# Substitutions in a nanobody against a bacterial nucleotide kinase

The target, a bacterial nucleotide kinase: MKNLVVIGGPKGVGKSAVCRELLSRIDKAVWLDGDWCWLMHPWQVTNETQAMVERNIIVLLRNYLACSAYETIIFDWVLHSELIVRTILSGLQDLECRLTRVSLVCTPEELRARLIADARPPSALDEGVLRLPLYQALDAPCLDTTGLTVSQVVDRVQEMIRTGSKHS

The starting nanobody: QVQLVESGGGLVQAGGSLRLSCGASGTIDNFDLMGWYRQASGKQRELVASILNNGLAYYADSVKGRFTISRDNAKNTVYLQMNSLKPEDTAVYYCKAAVFYTKDDADYWGQGTQVTVSS

The predicted pose of the binder on its target:
């Protein structure tokens, strides 16, 4: 039975760094970042392109789950809404896998510090922090990354994968 | 194409009230965040208030207790109730809407509406 690892979290929380290191530690793993499906020119966000991107994500995840070369599929995206997550998972419901969901979060103070280090203006800090409660409302555990290194976060994600629930 | 249209600006005496409205139309039905920014003459644009589609709101310290942001998701409209207005609130007020779809937001802006508070 293959593992599907779904990692959400707000911008600035470090999802890409966590996924890159997680990928390097797991044999027969493949990684999809949902943002890769938005690499287009010009960047146009509409109802139609949103639906297309979601369909493309589902197609890629289905292909990875069907491919015998991979045992662990890592998928990360902002995933701030349970509706978005349900849409993607419903497109995989006929496939058997172990599902691990986690949202990477941190304290408001730590998120501000990370956004300041990224040279964001003050208004972006306040709006960024406003989003943190969205992840607490999801049907997924939150992993508080405050004070943890990338390696320590990945250690905890790997433990969650070992104890993940069957998805079908 | 997304279009944001502000209304409700104008001239008011200090201590008065105004209500701003901003309707969104076009190729996006649902915005994760809507909000109001303002820019006084010779100053940088600053955040006044923002509201998520679940109703969670942020207010700048300078307006807390005097301004109230709200939204009607069915109408794609955001409102700013401005009470106890001060001359320092004089600015062009811009509507913002955003979709959280990547590590970078897709942001949309209105053309602005003037608010002038006389002493």
């Amino acid at each position: 039975m293959k593992n599907l690892v779904v990692i959400g979290g707000p911008k600035g929380v470090g999802k890409s760094a966590v996924c890159r290191e997680l990928l390097s530690r797991i044999d027969k793993a493949v990684w999809l970042d949902g943002d890769w499906c938005w690499l287009m020119h010009p960047w146009q966000v509409t109802n139609e392109t949103q639906a297309m991107v979601e369909r493309n994500i589902i197609v890629l995840l289905r292909n990875y789950l069907a491919c015998s070369a991979y045992e662990t599929i890592i998928f990360d995206w902002v995933l701030h809404s349970e509706l978005i997550v349900r849409t993607i998972l419903s497109g995989l419901q006929d496939l058997e896998c172990r599902l691990t969901r986690v949202s990477l979060v941190c304290t408001p103070e730590e998120l501000r510090a990370r956004l300041i280090a990224d040279a964001r203006p003050p208004s972006a800090l306040d709006e960024g922090v406003l989003r943190l409660p969205l992840y607490q409302a999801l049907d997924a555990p939150c992993l508080d990354t405050t004070g943890l290194t990338v390696s320590q976060v990945v250690d905890r994600v790997q433990e969650m994968i070992r104890t993940g629930s069957k998805h079908s | 194409q997304v279009q944001l249209v502000e209304s409700g600006g104008g001239l008011v005496q200090a201590g008065g009230s105004l209500r701003l409205s901003c309707g969104a139309s076009g190729t996006i039905d649902n915005f994760d965040l809507m909000g109001w920014y303002r820019q006084a003459s010779g100053k940088q644009r600053e955040l006044v208030a923002s509201i998520l589609n679940n109703g969670l709101a942020y207010y700048a310290d300078s307006v807390k207790g005097r301004f109230t942001i709200s939204r009607d998701n069915a109408k794609n409209t955001v409102y700013l109730q401005m009470n106890s207005l001060k001359p320092e609130d004089t600015a062009v007020y811009y509507c913002k809407a955003a979709v959280f779809y990547t590590k970078d937001d897709a942001d949309y802006w209105g053309q602005g509406t003037q608010v002038t508070v006389s002493s």

Numbering is sequential along each chain and follows no antibody scheme. The binder's CDR3 loop reaches into a site lined by the target's basic Lys11, Lys15, Arg120 and Arg131, acidic Asp35, and aromatic Trp38, Trp43 and Trp77. CDR1 lies along target residues Val45 to Asn47, while CDR2 and the framework cover the helical stretch from Ser123 to Leu134.

All structures and effects on binding described here are computed rather than measured.

## Round 1: position 56

With phenylalanine in place of Leu56 in CDR2, predicted binding is weaker. Leucine touches the target's Leu130 and Pro133, whereas the ring reaches only Pro133. Some framework packing against target Ser123 and Glu127 also disappears, so the larger side chain may fit this helical surface less well. Leucine stays.

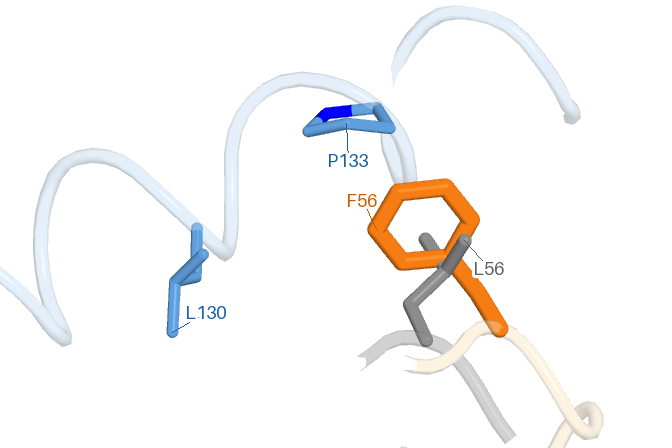
Phenylalanine (orange) in place of Leu56 (gray), with target Leu130 and Pro133 (blue). Each close-up shows one of several predicted models, with close polar atoms joined by dashes; the text goes by what most predictions agree on, which may be fewer bonds.

## Round 2: position 103

Glutamate in place of Lys103 in CDR3 is expected to help. Lysine offers only a backbone hydrogen bond to target Asp35. Glutamate keeps that bond and engages the target further, lying against Lys11, hydrogen bonding to the Gly12 backbone and forming a salt bridge with Lys15. These gains apparently outweigh the like charge of nearby Asp35. This becomes the best design so far.

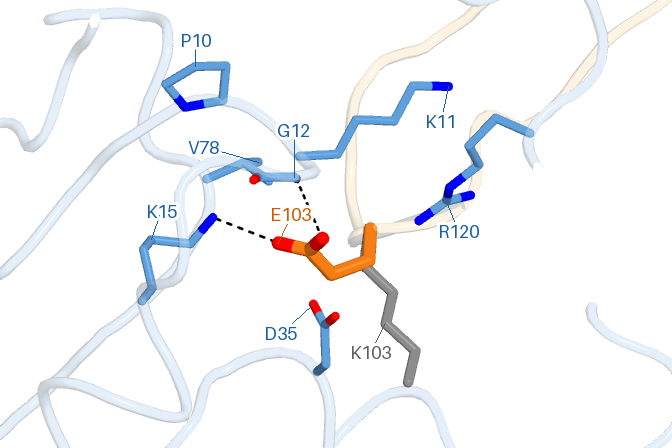
Glutamate in place of Lys103, with target Lys11, Gly12, Lys15 and Asp35.

## Round 3: position 103

Proline in place of Glu103 reduces predicted binding. It rests against the target's Asp35 and Trp38, but gives up the Lys15 salt bridge and the hydrogen bonds to Gly12 and Asp35. Proline has neither a charge nor a backbone NH, and its packing seems a poor exchange for those polar contacts.

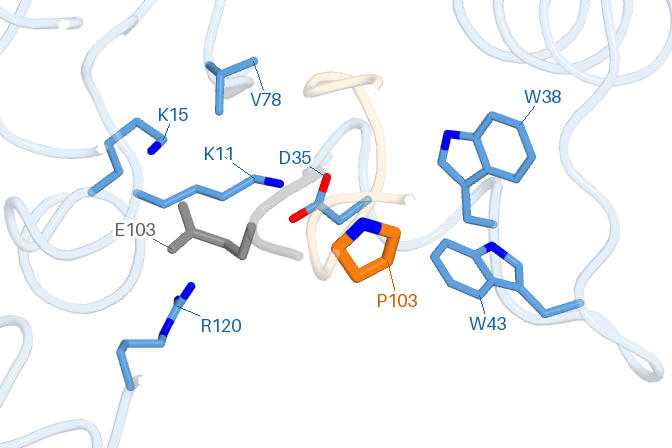
Proline in place of Glu103, with target Lys15, Asp35 and Trp38.

## Round 4: position 105

With tyrosine in place of Asp105 in CDR3, the modelled interface deteriorates sharply. Aspartate forms salt bridges with target Lys11 and Arg131. Tyrosine instead leans on the target's Glu127 and Arg131 and hydrogen bonds to the backbone of Glu127 and Gly128. The lost charge pairing probably matters more than anything the ring adds.

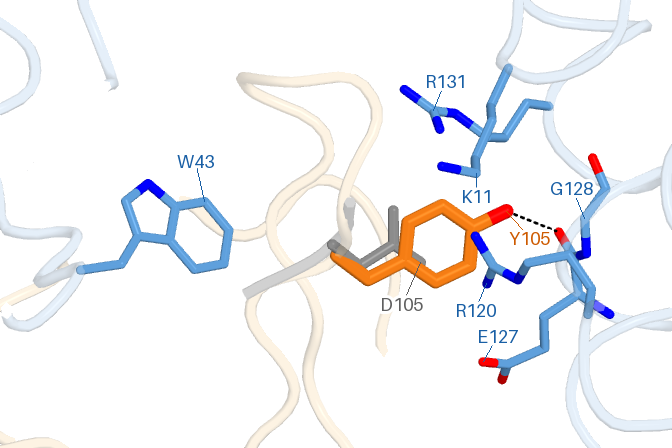
Tyrosine in place of Asp105, with target Lys11, Glu127, Gly128 and Arg131.

## Round 5: position 103

Tryptophan in place of Glu103 is expected to hurt. The indole meets target Asp35 and Leu39, and the backbone bonds to Asp35 and Arg120, but the links to Lys11, Gly12 and Lys15 vanish. As with proline, a neutral residue appears unable to replace the carboxylate, and glutamate stays.

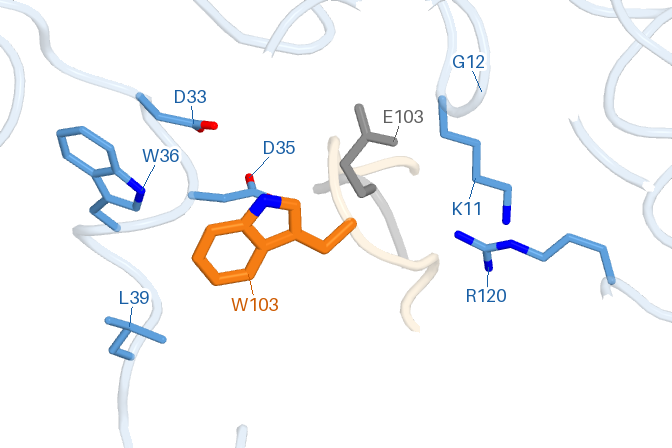
Tryptophan in place of Glu103, with target Lys11, Asp35, Leu39 and Arg120.

## Round 6: position 102

Isoleucine in place of Thr102 in CDR3 makes predicted binding weaker. Threonine sits against the target's Asp35 and Trp38, while isoleucine leaves Asp35 and touches Trp38 and Trp43. Both side chains branch at the beta carbon, so the cost may come from extra bulk or from losing a hydroxyl beside an acid.

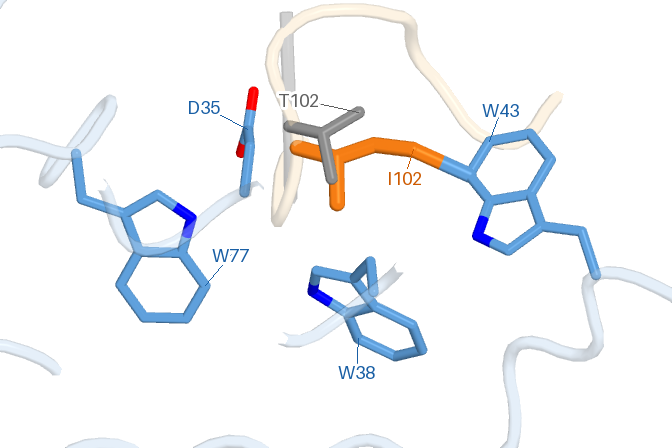
Isoleucine in place of Thr102, with target Asp35, Trp38 and Trp43.

## Round 7: position 50

The design with tryptophan in place of Ser50 in CDR2 is expected to be a much weaker binder. Serine hydrogen bonds to target Glu127, which the binder's Tyr37 and Lys96 also hold. Tryptophan contacts target Glu127 and Leu130 without that bond, and binder Leu33 and Tyr37 lose packing. The indole probably crowds a compact polar network.

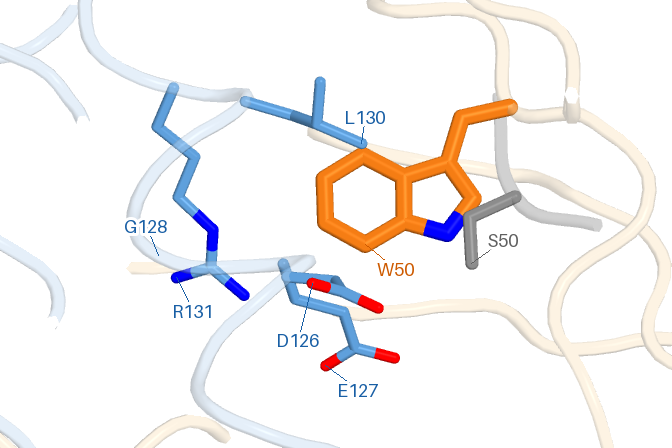
Tryptophan in place of Ser50, with target Glu127 and Leu130.

## Round 8: position 102

With tyrosine in place of Thr102, predicted binding is greatly reduced. The ring keeps threonine's contact with target Asp35 but not with Trp38. The binder's Glu103 also loses its salt bridge to target Lys15, suggesting that a rigid, bulky residue can cost its neighbour a useful interaction.

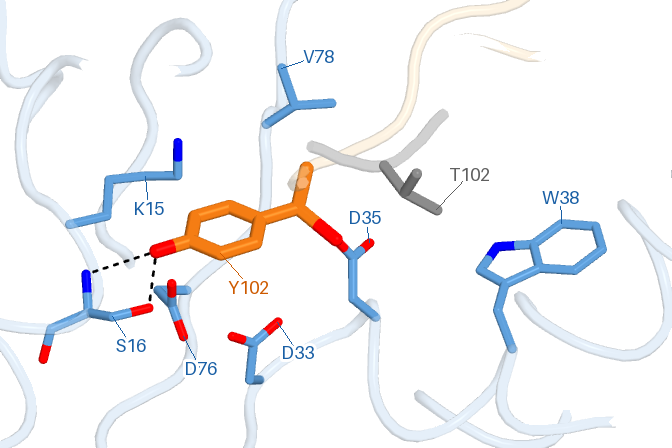
Tyrosine in place of Thr102, with target Lys15, Asp35 and Trp38.

## Round 9: position 101

With lysine in place of Tyr101 in CDR3, the modelled interface improves. Tyrosine lies among the target's Trp38, Gln50, Glu54 and Trp77 and hydrogen bonds to Glu54. Lysine retains the Trp38 and Gln50 packing and a backbone bond to Trp77, and its side chain bonds to Gln50.

A positive charge may suit the surroundings of target Glu54, although no salt bridge appears and the contacts do not fully explain the gain. Lys101 joins Glu103 in the best design so far.

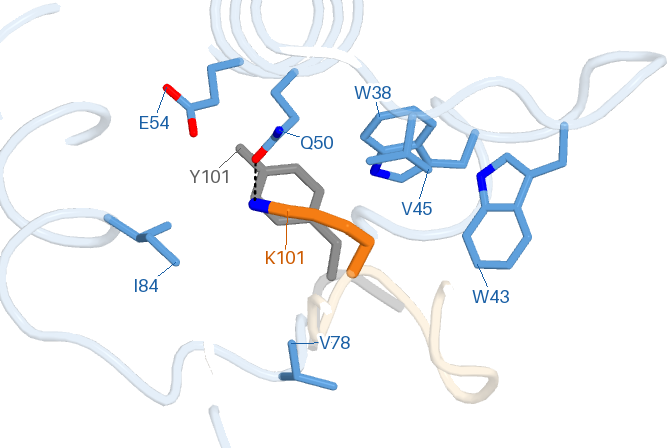
Lysine in place of Tyr101, with target Trp38, Gln50 and Glu54.

## Round 10: position 100

Glutamate in place of Phe100 in CDR3 makes predicted binding far weaker. Phenylalanine rests on target His80 and Arg131. Glutamate gains a salt bridge to Arg131 and touches Lys11 and Val78, but both it and binder Asp32 lose packing with target His80. A new charge pair seemingly cannot make up for the fit of the aromatic ring.

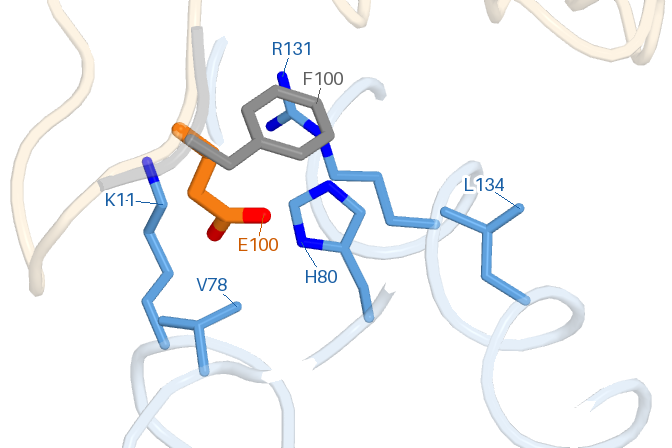
Glutamate in place of Phe100, with target Lys11, Val78, His80 and Arg131.

## Round 11: position 102

Leucine in place of Thr102 is expected to hurt considerably. It preserves the contacts with target Asp35 and Trp38 and adds Trp43, so the local contacts do not explain the result. Farther away, binder Asp29 and Leu47 lose packing, which may mean that the nanobody shifts to accommodate it.

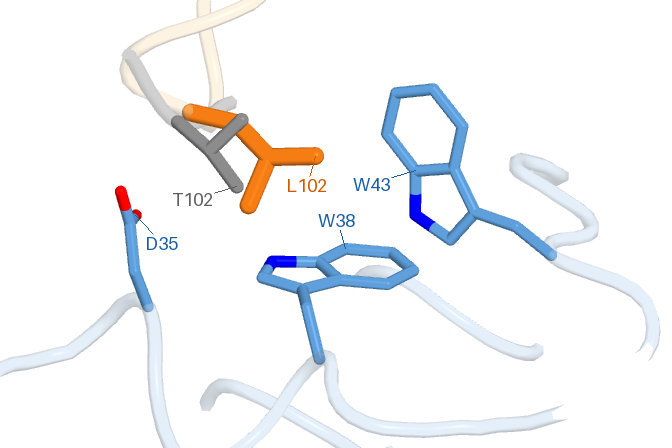
Leucine in place of Thr102, with target Asp35, Trp38 and Trp43.

## Round 12: position 54

Tyrosine in place of Asn54 in CDR2 greatly reduces predicted binding. Asparagine only grazes target Leu134, whereas tyrosine settles against it. Binder Ser50 loses its packing with target Glu127, but the contacts offer no clear reason for so large a drop.

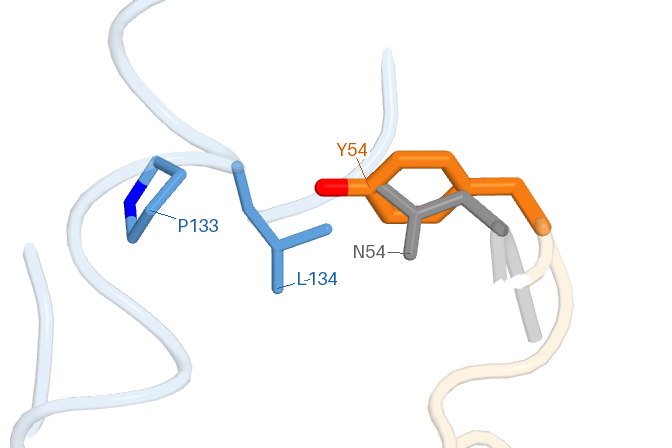
Tyrosine in place of Asn54, with target Pro133 and Leu134.

## Round 13: position 52

With tyrosine in place of Leu52 in CDR2, the modelled interface deteriorates markedly. Leucine makes hydrophobic contact with the target's Leu130 and Leu134. Tyrosine meets Arg131 and Leu134 and bonds to the Leu130 backbone, while binder Leu33, Tyr37 and Leu47 lose packing. The longer side chain may prop that face of the nanobody away from the helix.

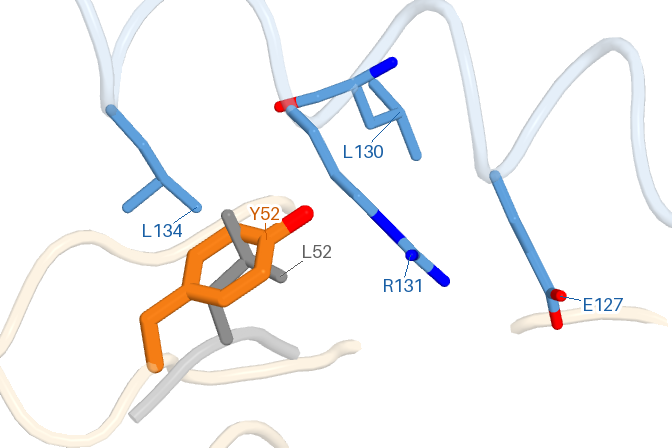
Tyrosine in place of Leu52, with target Leu130, Arg131 and Leu134.

## Round 14: position 101

Arginine in place of Lys101 leaves predicted binding essentially unchanged. Like lysine, it lies against target Trp38, hydrogen bonds to Gln50 and makes a backbone bond to Trp77. Either long, basic side chain seems to serve, and the best design so far keeps lysine.

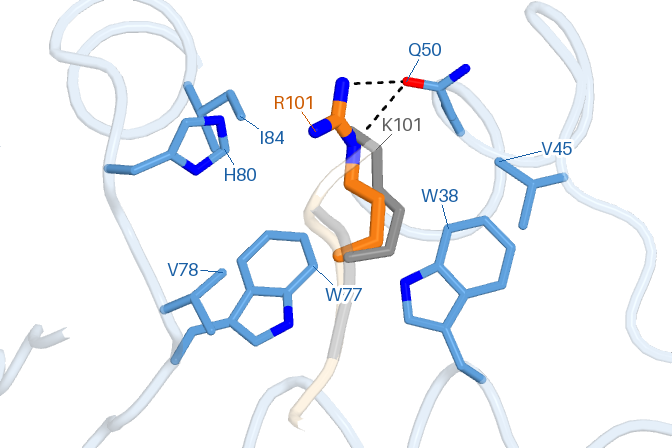
Arginine in place of Lys101, with target Trp38, Gln50 and Trp77.

## Round 15: position 56

Phenylalanine in place of Leu56, now alongside Lys101 and Glu103, is again expected to give a weaker binder. This time both side chains touch only target Pro133, so the contacts do not account for the difference. The lost Leu130 contact in round 1 is therefore unlikely to be the whole explanation.

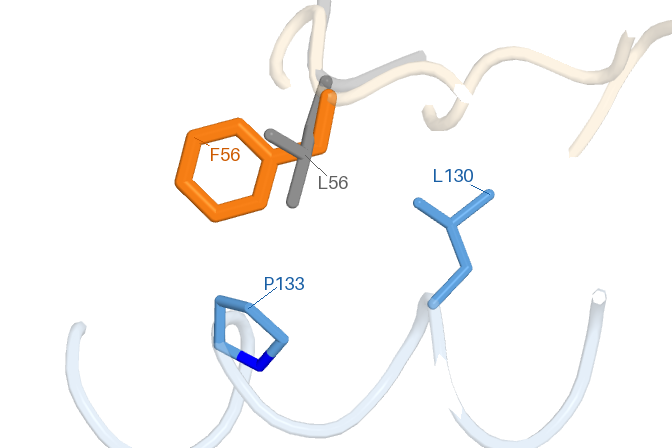
Phenylalanine in place of Leu56, with target Leu130 and Pro133.

## Round 16: position 105

With asparagine in place of Asp105, predicted binding is much weaker. Salt bridges to target Lys11 and Arg131 give way to hydrogen bonds with Glu127 and Arg131, and some CDR1 and framework packing is lost. Because asparagine is nearly the same size as aspartate, this points to the importance of charge more clearly than the tyrosine substitution does.

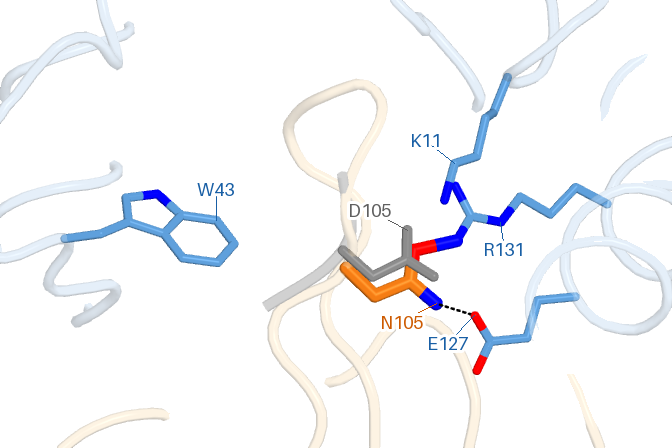
Asparagine in place of Asp105, with target Lys11, Glu127 and Arg131.

## Round 17: position 102

With arginine in place of Thr102, predicted binding is about the same. Arginine keeps the contact with target Asp35, adds Trp43, and trades packing against Trp38 for a bond to its backbone. Size alone thus seems not to explain the other results here; a flexible chain with a polar tip may adapt where hydrophobic or aromatic bulk cannot. Threonine stays.

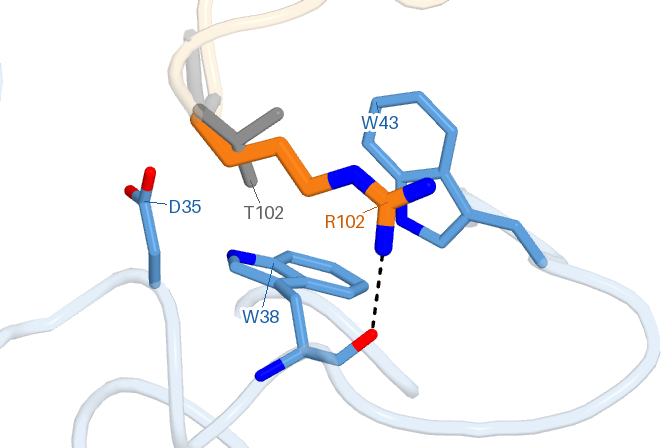
Arginine in place of Thr102, with target Asp35, Trp38 and Trp43.

## The final design

The best design overall has lysine in place of Tyr101 and glutamate in place of Lys103. It is expected to be a much stronger binder than the starting nanobody, and its interface is modelled with confidence.

Its sequence: QVQLVESGGGLVQAGGSLRLSCGASGTIDNFDLMGWYRQASGKQRELVASILNNGLAYYADSVKGRFTISRDNAKNTVYLQMNSLKPEDTAVYYCKAAVFKTEDDADYWGQGTQVTVSS

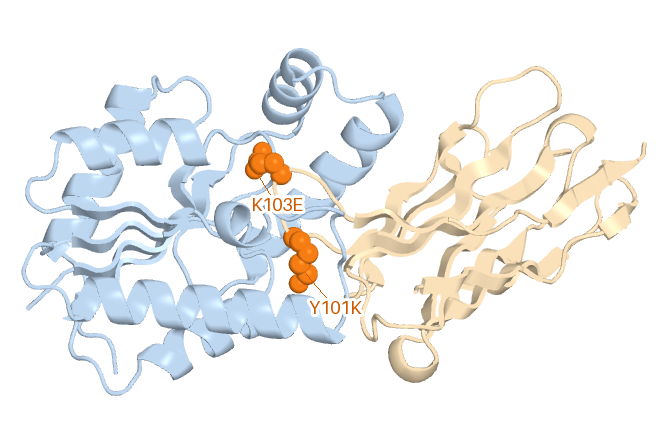
The final complex, with the target pale blue, the binder pale orange, and the binder's Lys101 and Glu103 side chains as orange spheres.

## What this target wants from a binder

The predictions favor a CDR3 with acids facing the target's basic residues: Glu103 at target Lys15, and Asp105 between Lys11 and Arg131. Binder Asp104 pairs with target Arg120, though no round tests it. An acid does not suit position 100, where phenylalanine against target His80 and Arg131 fares far better. Position 101 does best with lysine or arginine reaching target Gln50, and position 102 with threonine or arginine rather than isoleucine, leucine or tyrosine.

In CDR2, the models prefer the small, polar Ser50 at target Glu127, along with the binder's original Leu52, Asn54 and Leu56. CDR1 holds target Val45 to Asn47, but its preferences are untested. The predictions argue against aromatic substitutions at those CDR2 positions and against removing the charge at 103 or 105, even when the replacement makes new contacts.